Editing a nanobody against a DUF192 domain-containing protein

The target is a DUF192 domain-containing protein from Methylophilus: MKVMILHSQRTIVSTLNVAEGYFSRLRGLMFRKALNSGEGLLIKPCKQIHTHFMRFPIDAIFMDHKNVVIHIEHGLRPWKITPFYKQALSVLEVNQGCAVDINLGDTLEIVK

The starting nanobody, numbered sequentially along its chain: QVQLVESGGGSVQPGESLRLSCQASGRNANFIVMAWYRQAPGKQRELVARIAYNGNTDYGDSAWGRFTISRDNTRNTVYLQMTSLNVEDTAVYYCNGLGFPYDDDGGFAEYWGRGTQVTVSS

A model of the two together, with the target as the first chain:
Amino acid sequence: MKVMILHSQRTIVSTLNVAEGYFSRLRGLMFRKALNSGEGLLIKPCKQIHTHFMRFPIDAIFMDHKNVVIHIEHGLRPWKITPFYKQALSVLEVNQGCAVDINLGDTLEIVK
Amino acid sequence: QVQLVESGGGSVQPGESLRLSCQASGRNANFIVMAWYRQAPGKQRELVARIAYNGNTDYGDSAWGRFTISRDNTRNTVYLQMTSLNVEDTAVYYCNGLGFPYDDDGGFAEYWGRGTQVTVSS
């Protein structure tokens, strides 16, 4: 699965993993050494994330139920907890810098 | 509702040891990370140690080489074994936990205990 910016058709994730189970959503990217190039993790449902025991910073993209971007944490460092975003339904986690071309109000599309 | 209750604090002499315990109570509290923090009089609260559900640890500078954190996931209990205590270790020690206590659709919840006093003096 891939993630693309709808308006530009740019691919931002070429290898998407999805965390939907209770424990997989809690774990997220804990203990991993890195995300590979083009790799992303979609956490769904999700309105808040933590970076405890993460080994690298990330960009975290919060989206509503229509995959419209409502907040972006750029360069979120380990050992943080984000605010709780009531409007969010999912969060896409990518390598730091991968969200630089994404703006609030953009729609992200998940493509097979 | 989740509560964290510390125990094992007290007064000791320099060079002695203490073991702190923190018991979590409440249903469906899944603590991804449990930790000990401390606050000495007139100082900011500082990290002592953290432990993840899988046993991975992270130690603050003050704990290096002298303190060991451990946890029992079946009892939702975290321990802090303190050795070679000195006067600078005098502080209130706080248990901390990060988890989802009962809501699949909710965010993370952070819980703090009320603290336990450790006093090191001759």

All structures and binding changes here are computed, and none has been confirmed by measurement.

N28G, D104A and F108R, applied together to the starting binder, yield a looser predicted binder. Alanine at 104 cannot keep the aspartate's salt bridge to target R25. In CDR3, F108 lay against target L26, Q48, I49 and H50, with a backbone hydrogen bond to Q48, whereas arginine only grazes Q48 and the bond passes to binder A109. G28 makes little contact. The lost charge pair and lost packing are both plausible causes.

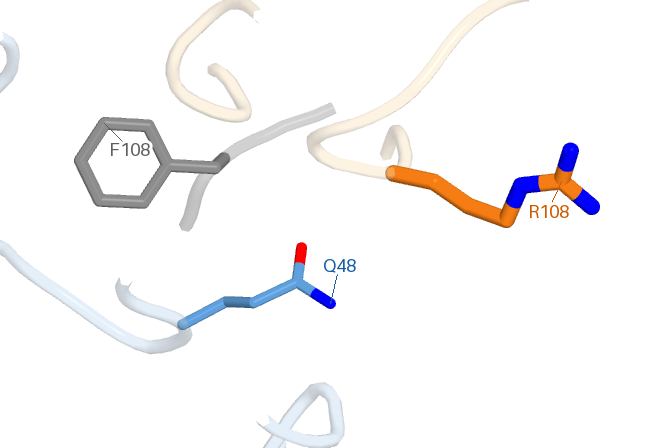
F108R near target Q48, with the old binder laid onto the new pose, the old side chain gray, the new one orange and the target blue. Here and below, any dashes link polar atoms that lie close in one sampled model; a bond that most other predictions lack is treated as absent in the text.

The next step models Y53F, F100L and G106V, which appear to impair predicted binding. Binder F53 still meets target M30 and F31, and L100 still meets target Y22 and L26. V106 adds packing against target P45 and K47 and a backbone bond to K47, but binder D104 loses its salt bridge, which may outweigh those gains.

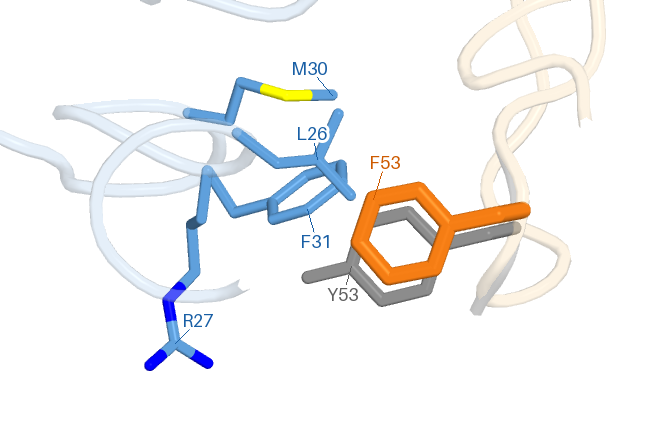
Y53F with target L26, R27, M30 and F31.

When L98I, F100I and D104E are introduced, predicted binding weakens. I98 keeps target H52 and I81 but loses H50, while I100 keeps target Y22 and L26 and adds a backbone bond to Y22. E104 retains the negative charge yet finds no stable partner, suggesting that pairing with target R25 depends on geometry as well as charge.

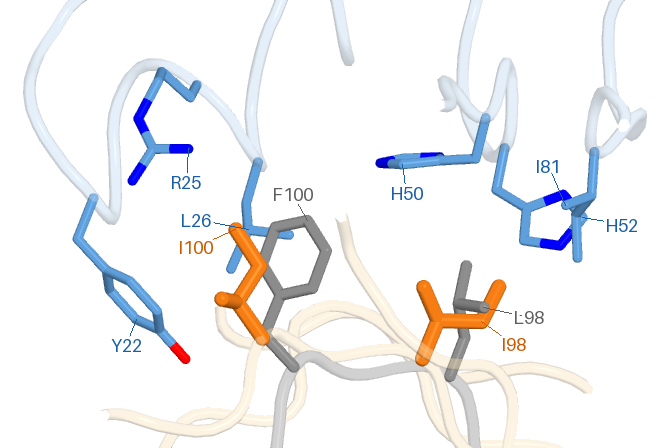
L98I and F100I with target Y22, R25, L26, H50, H52 and I81.

Compared with the incumbent, still the starting design, the binder carrying A52N, Y53F and D105E shows a large loss of predicted affinity. It cannot be placed reliably on the target, so its contacts are unknown. Binder A52, in CDR2, sat against target F31 and F53, and a larger, polar asparagine may fit poorly by those rings, though the other edits could contribute.

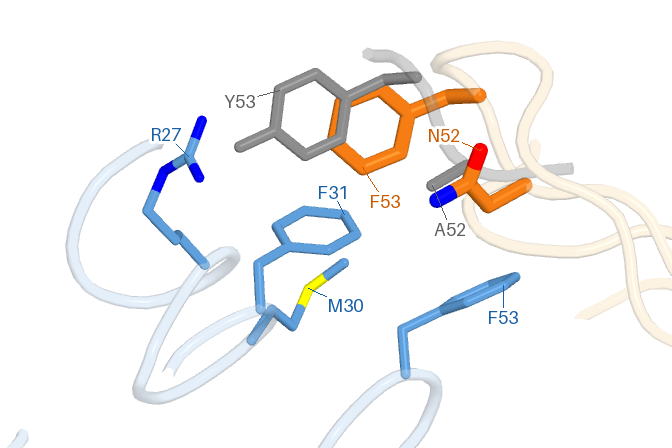
A52N and Y53F with target R27, M30, F31 and F53.

I32V alone yields a tighter predicted binder and is carried forward. This CDR1 residue stays against the nonpolar side chains of target L26 and M30 while giving up target H50. The contacts do not explain the gain.

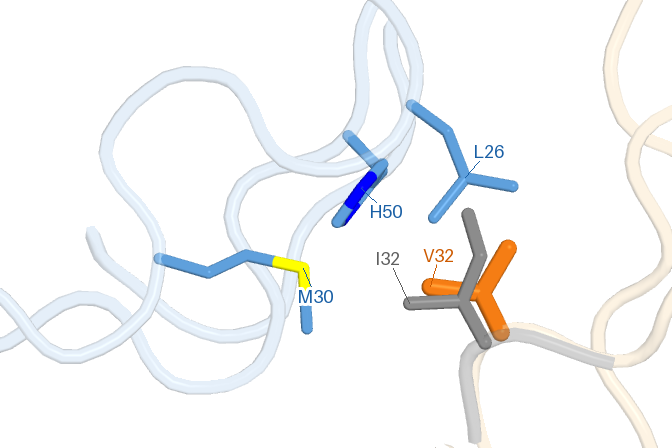
I32V with target L26, M30 and H50.

Modeled next are N54Y and F108L, and they appear to impair predicted binding. L108 preserves the incumbent's contacts with target Q48, I49 and H50, and binder G106 gains backbone bonds to target K47 and Q48. Y54 reaches target R27 as well as F31, but neighboring binder Y53 loses target M30 and F31. The added ring may be displacing its neighbor.

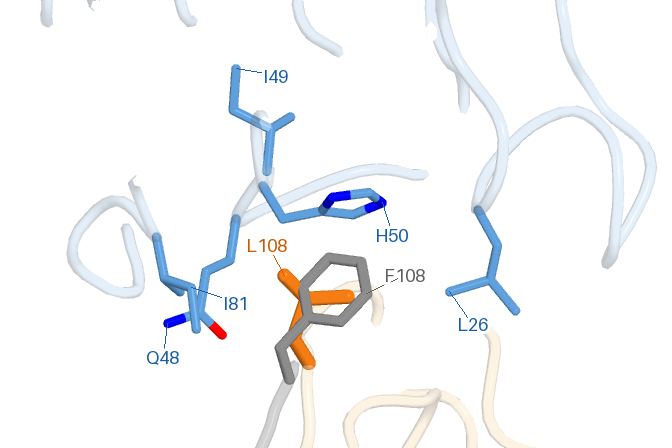
F108L with target L26, Q48, I49, H50 and I81.

When N54Y, G107F and F108N enter the incumbent, predicted binding is greatly weakened. The binder shifts on the target, and its Y53 again loses target M30 and F31. F107 only brushes target F84. N108 gives up the packing on target I49 and H50, as arginine did, which hints that this spot suits a nonpolar side chain.

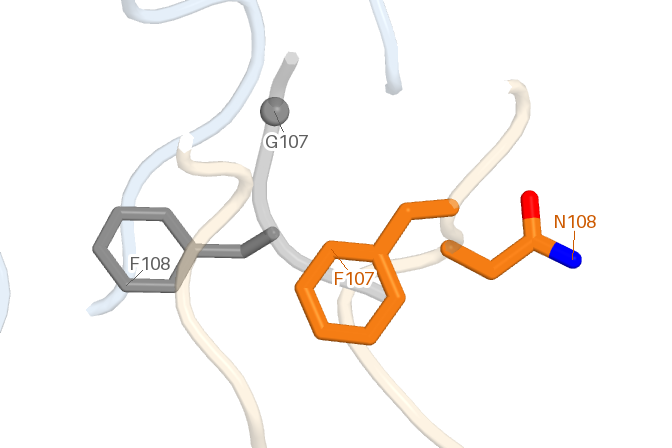
F108N and G107F, with the old binder laid onto the new pose.

Relative to the incumbent, the binder with I51R, N56R and D104L loses predicted affinity. R51 remains at the fringe of the interface, and R56 meets target F31 and F53 as the asparagine did. L104 lies against target R25 but cannot pair with its charge. That is the clearest loss, although burying part of either new arginine could also be costly.

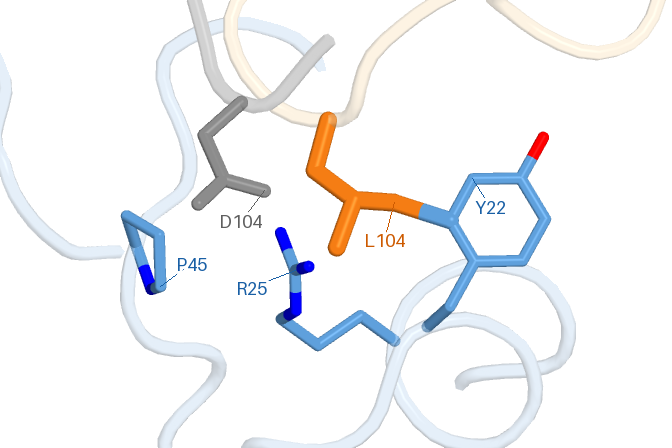
D104L with target Y22, R25 and P45.

F100M and F108L together yield a tighter predicted binder, which becomes the incumbent. M100 gives up a backbone bond to target Y22 but packs against target R25 as well as Y22 and L26, perhaps because a flexible chain can follow this helix closely. L108 keeps its predecessor's contacts, binder G106 again bonds to the backbone of target K47 and Q48, and binder D105 now rests on target F84. Neither edit is isolated, but the result casts suspicion on N54Y for the earlier loss with F108L.

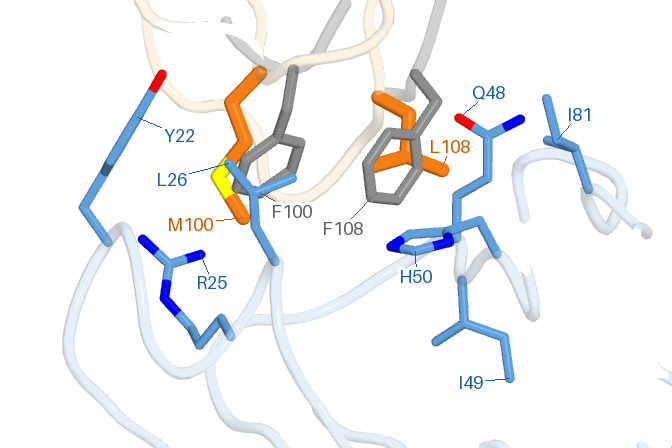
F108L and F100M with target Y22, R25, L26, Q48, I49, H50 and I81.

The following step models A52L, which appears to impair predicted binding severely. No trustworthy pose emerges, as with the variant containing A52N. Leucine is nonpolar and is the only change, so size is the likely problem: there seems to be little room beside target F31 and F53.

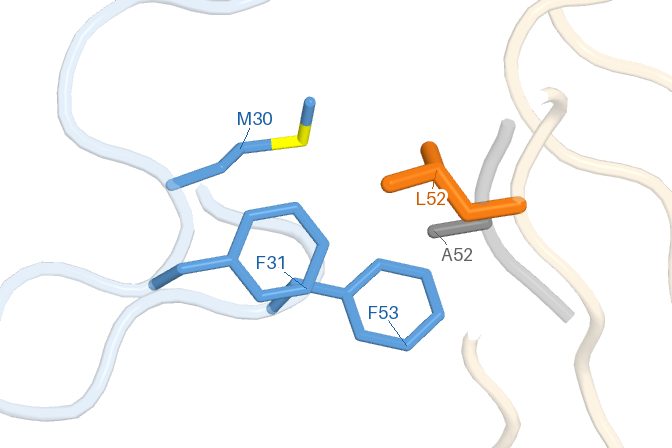
A52L with target M30, F31 and F53.

When L108I is introduced, predicted binding is essentially unchanged, and the incumbent keeps leucine. Isoleucine holds the backbone bond to target Q48 and the packing on Q48 and I49, though it loses H50, and binder V33 loses target H52. An aliphatic side chain of the same size appears to serve about equally well.

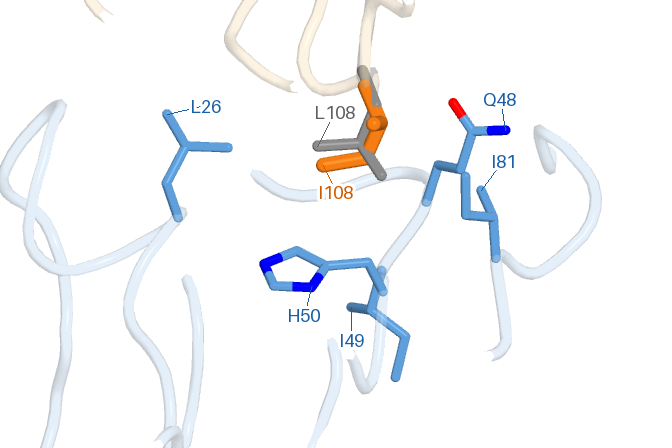
L108I with target L26, Q48, I49, H50 and I81.

Compared with the incumbent, the binder carrying N30G shows no clear change in predicted affinity, and the edit is not kept. The asparagine only grazed target Y22 and glycine has no lasting contact, so this CDR1 side chain probably contributes little.

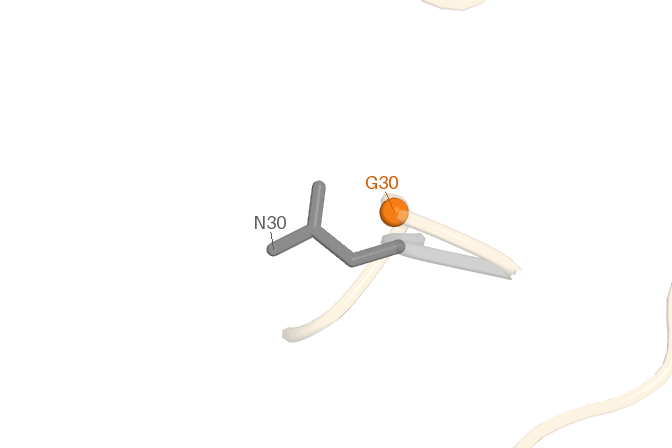
N30G in the binder's CDR1.

F31L, V32I and N56I, applied to the incumbent, yield a tighter predicted binder, and all three are kept. Binder position 31 has no persistent target contact with either residue. The restored I32 touches target R27 along with L26 and M30. I56 puts a nonpolar side chain in place of an amide against target F31 and F53, which should suit those rings. That is an attractive explanation, since valine previously beat isoleucine at 32, but it is not tested alone.

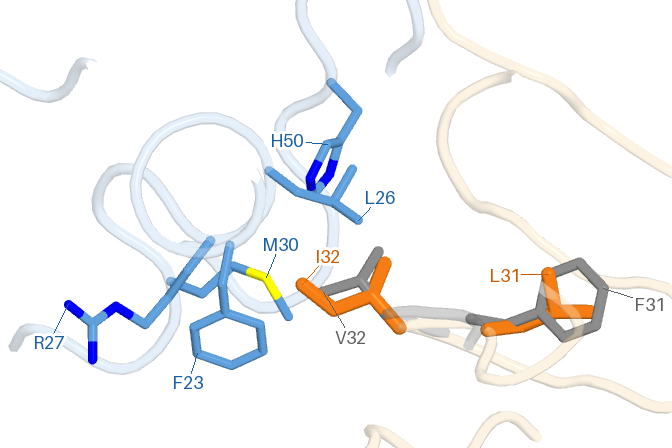
V32I and F31L with target F23, L26, R27, M30 and H50.

Modeled here are D58T and G106L, which appear to impair predicted binding. T58 stays against target F53 and W79. L106 gains packing on target P45 and K47 but keeps only the K47 backbone bond, losing the one to Q48. As with G106V, binder D104 loses its salt bridge to target R25, so a side chain at 106 may reshape the loop unfavorably.

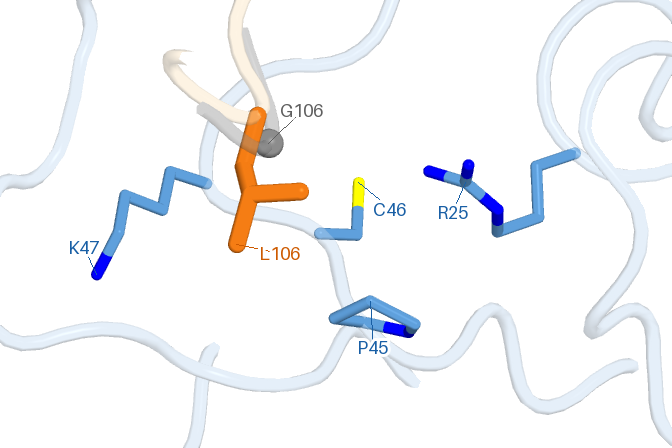
G106L with target R25, P45, C46 and K47.

When L108Y is introduced, predicted binding is greatly weakened. Tyrosine keeps all of leucine's contacts and adds target L26. Elsewhere, however, binder G106 loses its bond to target K47, binder I32 loses target R27, and binder R50 loses target F53. The bulkier, hydroxyl-bearing ring may be nudging the rest of the interface out of place.

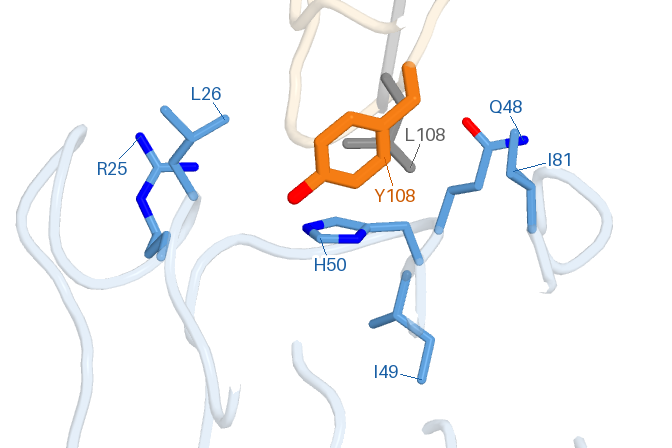
L108Y with target R25, L26, Q48, I49, H50 and I81.

Against the incumbent, the binder with I56K, L98F and L108F shows a large loss of predicted affinity. K56 brings a charge next to target F31 and F53. F98 adds target I81 and F108 adds target L26, yet binder I32 and R50 lose the same partners as with L108Y. The starting design accommodated F108, so crowding by two rings or the lysine may account for the size of the drop.

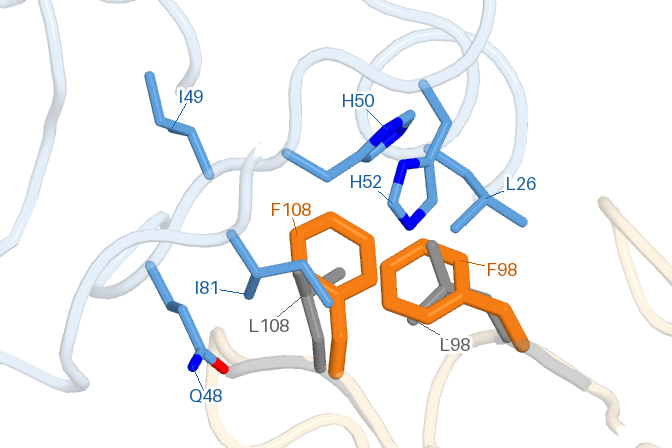
L108F and L98F with target L26, Q48, I49, H50, H52 and I81.

I32V, M100D and D105N together yield a much looser predicted binder. V32 lets go of target R27, and N105 only skims target K47 and F84, where aspartate packed on F84. D100 forms a salt bridge to target R25 and a backbone bond to Y22, but it also sits against target Y22 and L26. Stripping water from a carboxylate there may cost more than the new bonds repay.

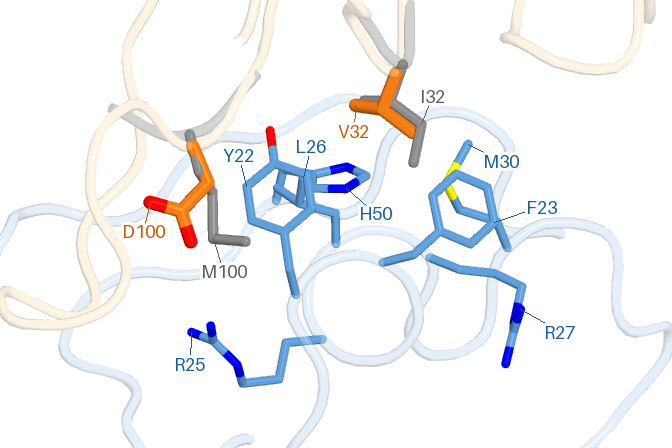
M100D and I32V with target Y22, F23, R25, L26, R27, M30 and H50.

This step models V33R, which appears to impair predicted binding severely. The valine was tucked against target H52 and F53, and with arginine no dependable pose is found. A long, charged side chain is probably too large or too polar for this spot.

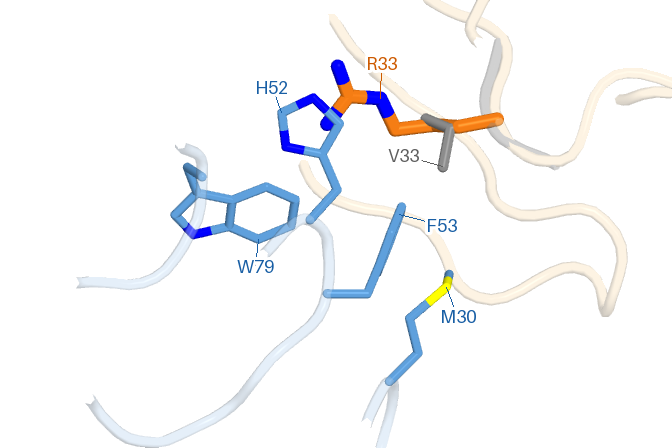
V33R with target M30, H52, F53 and W79, with the variant laid onto the earlier design's pose.

When E110Q is introduced, predicted binding is left essentially unchanged, and the incumbent stands. Glutamine packs on target I81, which glutamate hardly reached, but neither that contact nor the removed charge seems to matter much.

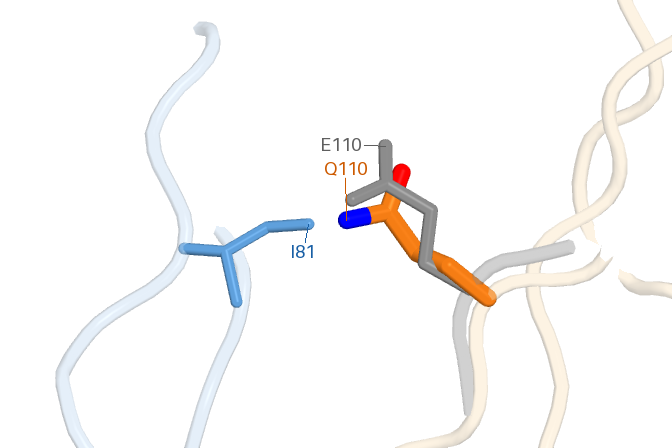
E110Q with target I81.

The best design overall carries F31L, N56I, F100M and F108L, with position 32 back at isoleucine. It has a confidently modeled interface and is predicted to bind far better than the start.

Its sequence is: QVQLVESGGGSVQPGESLRLSCQASGRNANLIVMAWYRQAPGKQRELVARIAYNGITDYGDSAWGRFTISRDNTRNTVYLQMTSLNVEDTAVYYCNGLGMPYDDDGGLAEYWGRGTQVTVSS

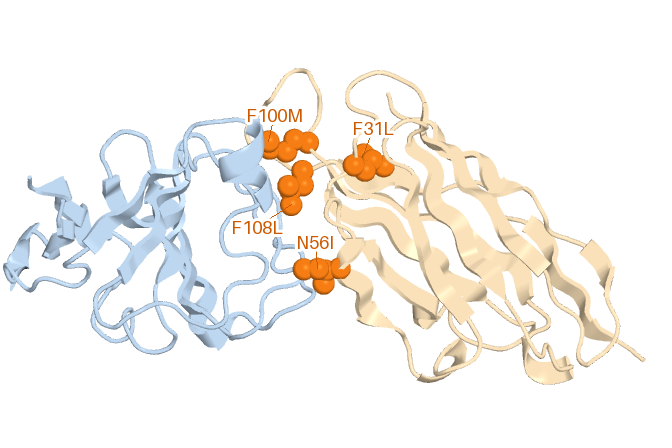
The final complex, with the target pale blue, the binder pale orange and the side chains that differ from the start as orange spheres.

The predictions favor a close, largely nonpolar fit to this target. Against target F31, H52 and F53, the binder does best with small residues at 33 and 52, here valine and alanine; enlarging either leaves no reliable pose. Isoleucine at binder 56 appears to suit the same phenylalanines, while binder Y53 and N54 cover target F31 and binder R50 and D58 lie against target F53 and W79. Along the target stretch from Y22 to M30, the favored partners are methionine at binder 100 and isoleucine or valine at 32.

In CDR3, the predictions favor leucine or isoleucine at binder 108 against target Q48 and I49, with L98 beside target H50 and H52. They also favor retaining binder D104 for its salt bridge to target R25 and binder G106 for its backbone bonds to target K47 and Q48, although both were only changed in combination.

The clearest things to avoid are leucine at binder 52, arginine at 33 and tyrosine at 108. On the weaker evidence of combined edits, the predictions also disfavor tyrosine at binder 54, bulk at 106, and polar or charged side chains at 100 and 108. An extra contact is worth having only if the rest of the interface stays in place.